# Tuning a minibinder against cytochrome c oxidase assembly factor 6

Our target is cytochrome c oxidase assembly factor 6 from Chloropicon: MTVEEVKQFARRKGRRACHDARDAFYKCLEDSGVPDWRRGDAVPRSCAKSRKAYESECPASWVVHFDQTYAHNKAVAQFLQEKVQQGGRRTS

We start from this minibinder: SQENIDFVMEQIGLGEDDPLIKELKDDADNPLEFELFLLIEAVAFGKVSEKILKILEQLIEEMKGNPEVSEEILMAAKDLRKIAKKMLQ

The two are predicted to dock like this:
Amino acid sequence: MTVEEVKQFARRKGRRACHDARDAFYKCLEDSGVPDWRRGDAVPRSCAKSRKAYESECPASWVVHFDQTYAHNKAVAQFLQEKVQQGGRRTS
Amino acid sequence: SQENIDFVMEQIGLGEDDPLIKELKDDADNPLEFELFLLIEAVAFGKVSEKILKILEQLIEEMKGNPEVSEEILMAAKDLRKIAKKMLQ
Repeated sequence: MTVEEVKQFARRKGRRACHDARDAFYKCLEDSGVPDWRRGDAVPRSCAKSRKAYESECPASWVVHFDQTYAHNKAVAQFLQEKVQQGGRRTS
Repeated sequence: SQENIDFVMEQIGLGEDDPLIKELKDDADNPLEFELFLLIEAVAFGKVSEKILKILEQLIEEMKGNPEVSEEILMAAKDLRKIAKKMLQ
């Protein structure tokens, strides 16, 4: 990674482009029914294009960090939901 | 800090009235982002020294746990540190 790439990605426009592409990929995971996806898992075929865009708009190190944070936040949210569950389970 | 900002600006040879400095201020959401943008320019100008690296490391520590600093800005600072360390080797 070059200093010119750091300059480009750190400025407001570059951060926005990266965030938008990242969020589109994660939304695709949610819409495809794999919200528990982790880095290293197969990328769903329906999300291959959004994954490629995400990897192109963001530095590779940021992609690693965001993916790890995504998995961590999902695990925390699941833990908290299980702790706060009231009134039983949802009906099918 | 302002002392570190003044040193970095001296290294790149630009004053507060320079169009580049004004642009960096406009793009920064807080003083820590502005300091990072100055350090990026200093490294781009080839002004990498042990003191510049020390200033960058101090900035990274100030960014940690600061709610005004986004994770990507912190990651950009860490990426710049990696580049600066390689240039000093």

Every structure and binding effect here is computed, not measured, and could be mistaken.

## E to D at position 23, D to E at position 79

The binder's E23 forms a salt bridge with target R11, while D79 touches target M1 and hydrogen-bonds to S61 and W62. This mutant is predicted to grip less firmly than the baseline, our starting design. D23 keeps the bridge, but E79 retains only M1. The lost hydrogen bonds may matter, though we cannot separate the substitutions.

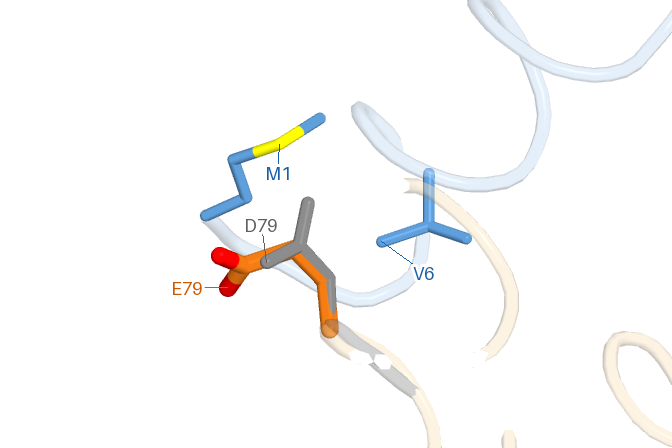
D to E at position 79 near target M1 and V6, with the old binder overlaid on the new pose (old side chain gray, new orange, target blue). The close-ups each come from a single predicted structure, whose polar contacts are dashed; the discussion ignores those that don't recur across predictions.

## D to E at position 26, D to Y at position 27

D26 grazes target R12, and D27 makes salt bridges with target R11 and R12, plus backbone hydrogen bonds. These substitutions are expected to reduce affinity sharply. No reliable pose emerges, but removing an acid beside arginines is a plausible cause.

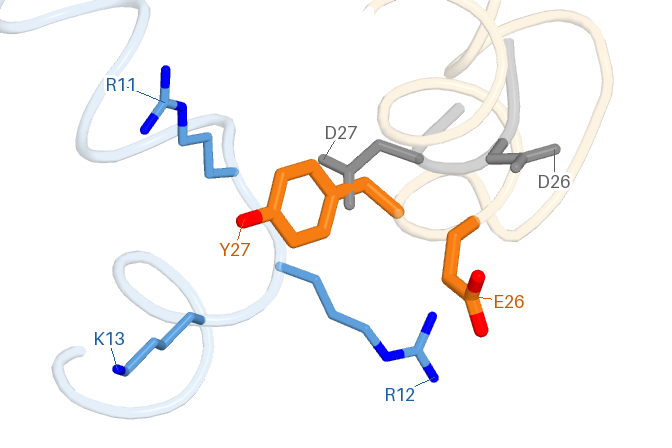
D to E at position 26 and D to Y at position 27, with target R11, R12 and K13.

## E to A at position 3, F to K at position 37, D to E at position 79

E3 has no steady partner, F37 rests on target A10 and R11, and D79 meets target M1, S61 and W62. The predicted effect is unfavorable. K37 hydrogen-bonds to the A10 backbone but sits near positive target R15, E79 keeps only M1, and D27 loses its R11 bridge. No single culprit stands out.

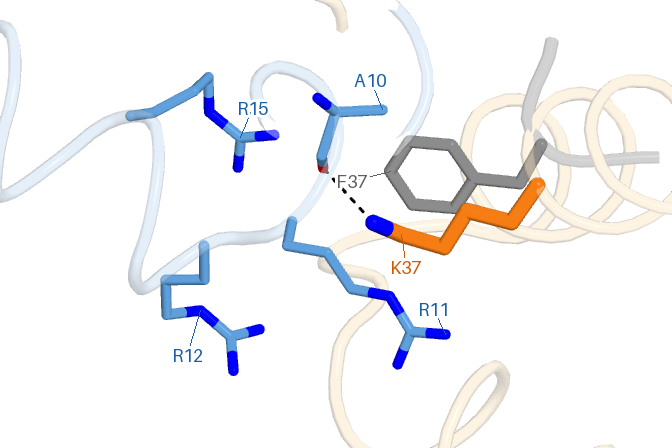
F to K at position 37, with target A10, R11, R12 and R15.

## I to W at position 40, D to M at position 79

I40 lies against target V6 and K7, and D79 still hydrogen-bonds to target S61 and W62. Modelled binding comes out far weaker, with no dependable pose. Tryptophan may be too bulky here, and methionine cannot replace those bonds.

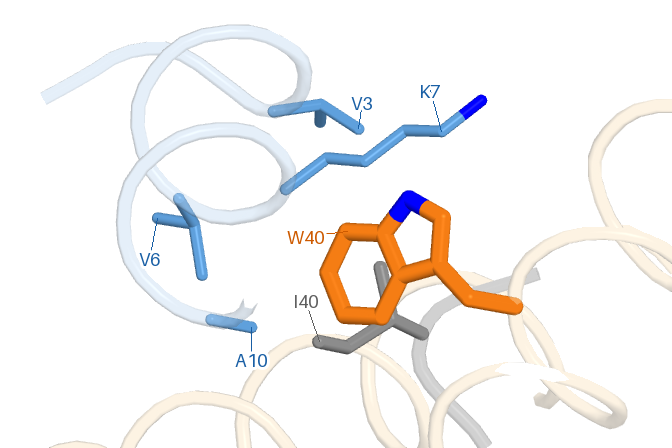
I to W at position 40, with target V3, V6, K7 and A10.

## D to N at position 26, E to A at position 71, D to E at position 79

D26 brushes target R12, E71 skims target H65 and T69, and D79 contacts target M1, S61 and W62. If tested, this mutant should come out ahead, so it becomes our baseline. N26 makes a backbone hydrogen bond to R12, A71 settles against H65, and binder M75 gains S61. E79 touches M1 and V6 and bonds to the M1 backbone. That same substitution accompanied two predicted setbacks, so context probably matters.

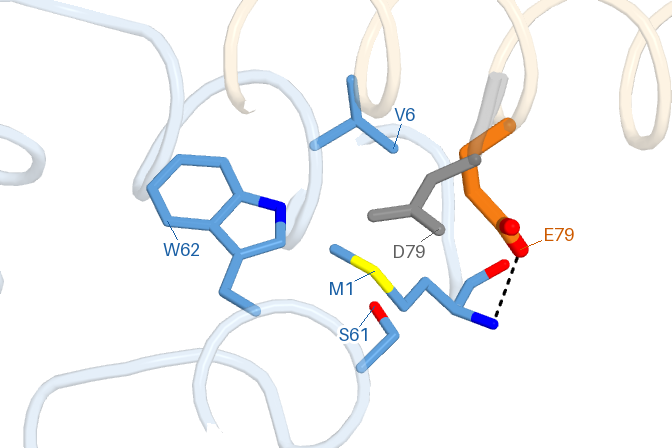
D to E at position 79, with target M1, V6, S61 and W62.

## A to L at position 76, M to R at position 87

A76 only just reaches target V6, A10 and W62, and M87 has no regular contact. This pair yields a binder predicted to grip more firmly, and we carry both forward. L76 nestles among target M1, V6, F9, A10 and W62, whereas R87 merely grazes V3. Filling that hydrophobic hollow is the likelier explanation, even as binder D29 and E33 lose their bridges to target R15.

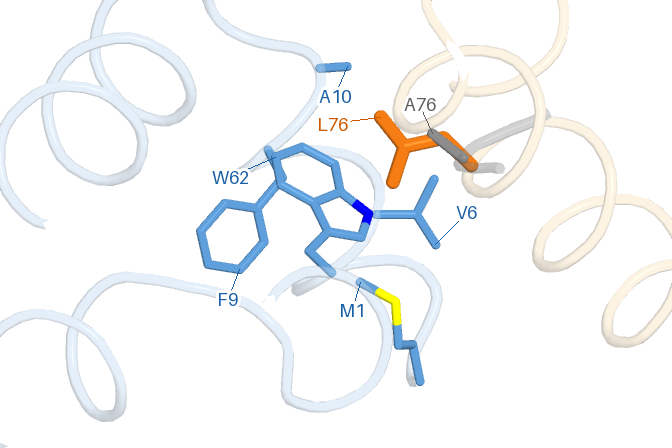
A to L at position 76, with target M1, V6, F9, A10 and W62.

## M to L at position 9, F to K at position 37

M9 makes no lasting contact, and F37 now touches only target A10. These substitutions are expected to leave affinity about unchanged, so the baseline stays. K37 bonds to the A10 backbone near positive target R11 and R15. Regained salt bridges from binder D27 and E33 may offset the repulsion.

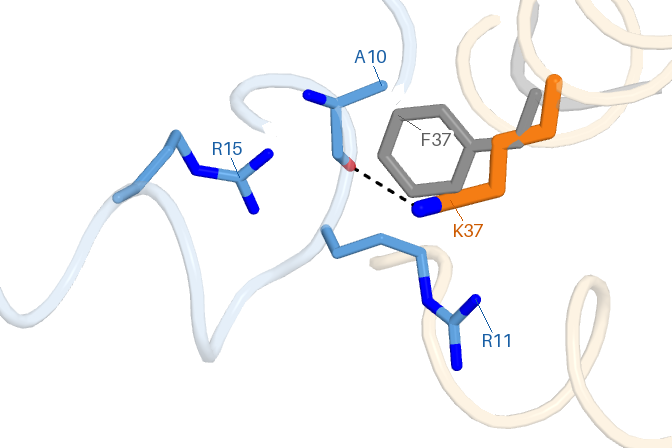
F to K at position 37, with target A10, R11 and R15.

## A to R at position 44, E to I at position 79

A44 lightly touches target V3 and K7, while E79 contacts target M1 and bonds to its backbone. The computed verdict is unfavorable. R44 bridges to target E4 but approaches positive K7, I79 loses the hydrogen bond, and L76 slips off target V6. Those costs may outweigh the new bridge.

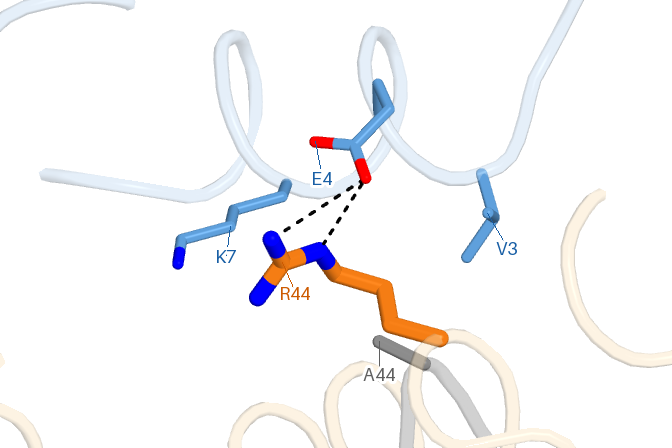
A to R at position 44, with target V3, E4 and K7.

## N to D at position 26, A to F at position 71, L to G at position 76

N26 bonds to target R12, A71 meets target H65, and L76 fills the hollow. Predicted binding comes out far weaker. D26 keeps its bond and F71 adds target W62, but G76 only brushes V6. Glycine empties the hollow and may also loosen its helix.

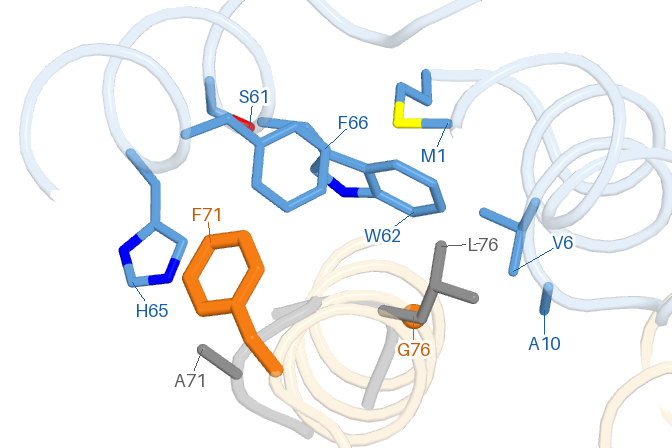
A to F at position 71 and L to G at position 76, with target M1, V6, A10, W62 and H65.

## D to W at position 27, F to Y at position 37, E to D at position 41

D27 engages target R11, R12 and R15, F37 touches target A10, and E41 bridges to target K7. This mutant should fall far behind the baseline. Its pose is uncertain, though losing the acid at 27 is again a suspect.

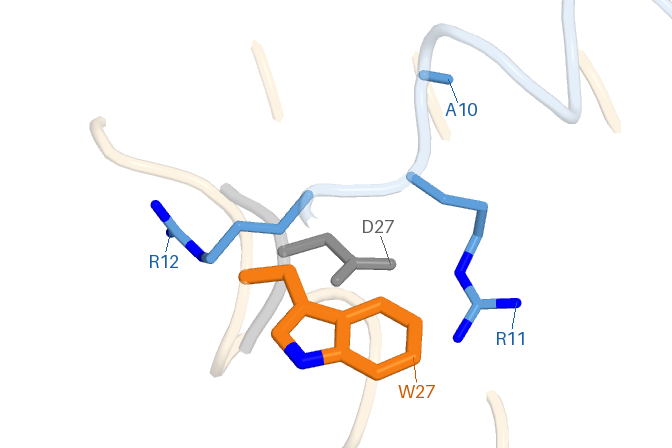
D to W at position 27, overlaid on the earlier design's pose, with target A10, R11 and R12.

## E to R at position 23, D to E at position 27, L to F at position 76

E23 and D27 both pair with target R11, and L76 occupies the hollow. We get a binder predicted to grip far less firmly, with no trustworthy pose. Charge reversal, a longer acid or an oversized ring could each be responsible.

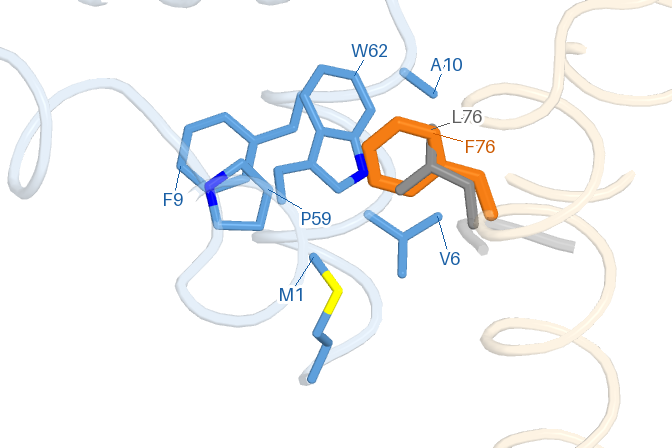
L to F at position 76, with target M1, V6, F9, A10 and W62.

## F to E at position 37, E to I at position 72, E to Y at position 79

F37 meets target A10, and E79 bonds to target M1. E72 hydrogen-bonds to target H19 and leans on W62 and F66. These changes are expected to cut affinity steeply. Without a credible pose, we can only note that isoleucine cannot keep the H19 bond.

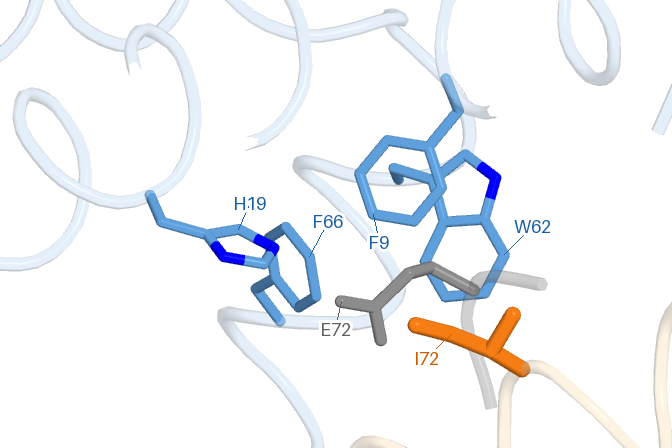
E to I at position 72, with target F9, H19, W62 and F66.

## D to Y at position 27, L to V at position 80

D27 holds target R11, R12 and R15, while L80 skims target V3. The prediction is strongly unfavorable. Y27 still touches R11 and keeps a backbone bond to R12, but the salt bridge and other hydrogen bonds vanish. V80 stays peripheral, which points toward the lost aspartate.

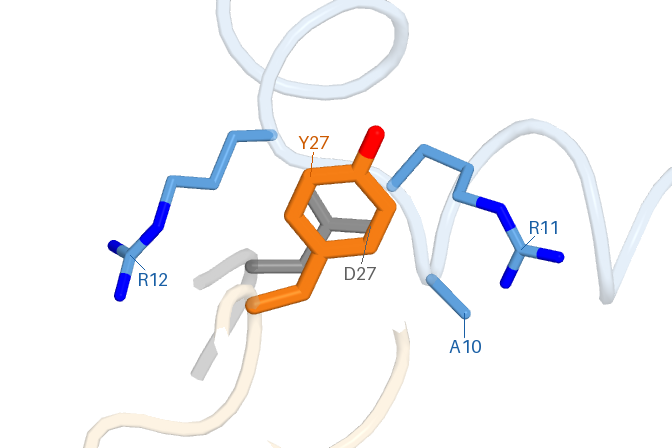
D to Y at position 27, with target A10, R11 and R12.

## A to G at position 28, E to S at position 41, I to G at position 83

A28 grazes target R12, E41 pairs with target K7, and I83 covers target T2 and V3. Computed binding comes out weaker. G28 gains a backbone bond to R12, apparently too little when S41 and G83 both lose hold of the target.

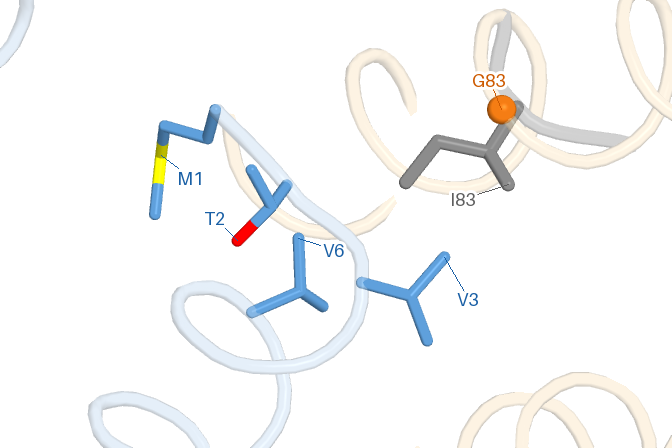
I to G at position 83, with target M1, T2, V3 and V6.

## I to L at position 40, E to F at position 72

I40 sits on target V6 and K7, and E72 contacts target H19, W62 and F66. If tested, this mutant should trail far behind. L40 keeps the same partners, and F72 spreads onto target F9, R15, C18 and P59. Yet the H19 bond goes, and binder A71 and M75 lose H65 and S61, respectively. Broader contact need not mean a better fit.

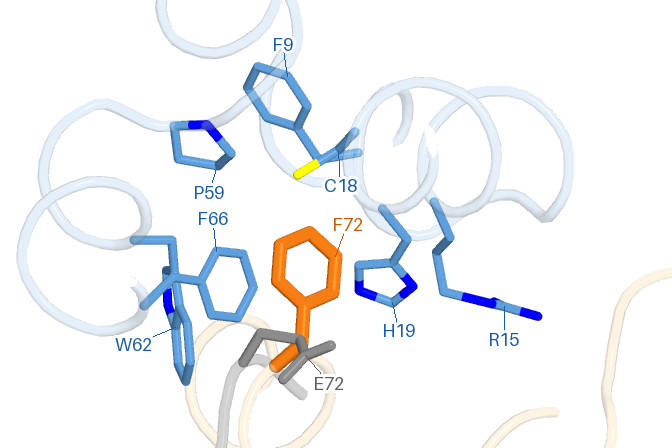
E to F at position 72, with target F9, R15, H19, W62 and F66.

## D to P at position 27, A to R at position 44, E to A at position 79

D27 binds the target's arginines, A44 brushes target V3 and K7, and E79 bonds to target M1. The mutant is predicted to grip far less firmly, and its placement is unresolved. Proline removes both the charge and the backbone NH, and may distort the helix.

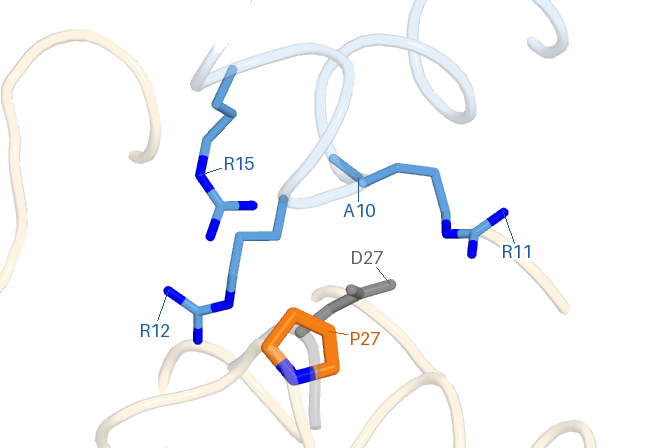
D to P at position 27, overlaid on the earlier design's pose, with target A10, R11, R12 and R15.

## What this target wants

Our best design carries N26, A71, L76, E79 and R87: SQENIDFVMEQIGLGEDDPLIKELKNDADNPLEFELFLLIEAVAFGKVSEKILKILEQLIEEMKGNPEVSAEILMLAKELRKIAKKRLQ

It is predicted to bind far better than the start, with a confidently modelled interface.

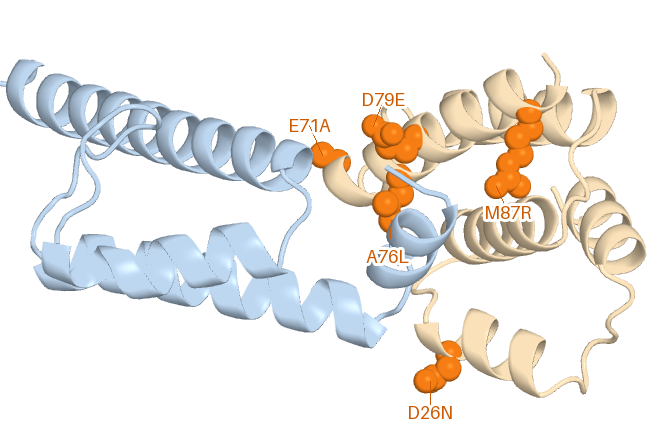
The final complex, with the target pale blue, the binder pale orange and the changed side chains as orange spheres.

The predictions favor acids facing the target's basic residues: binder E23 and D27 at R11, D29 at R12, and E41 at K7. They also favor a snug hydrophobic surface, with binder L76 in the hollow around target F9 and W62, supported by I40, M75 and I83. At its edges, they favor glutamates that hydrogen-bond, E72 to target H19 and E79 to target M1. Position 37 appears more forgiving.

The predictions discourage replacing D27, even with glutamate, putting glycine or phenylalanine at 76, making 72 hydrophobic, or altering I40. Every mutant combines substitutions, so these preferences remain inferences.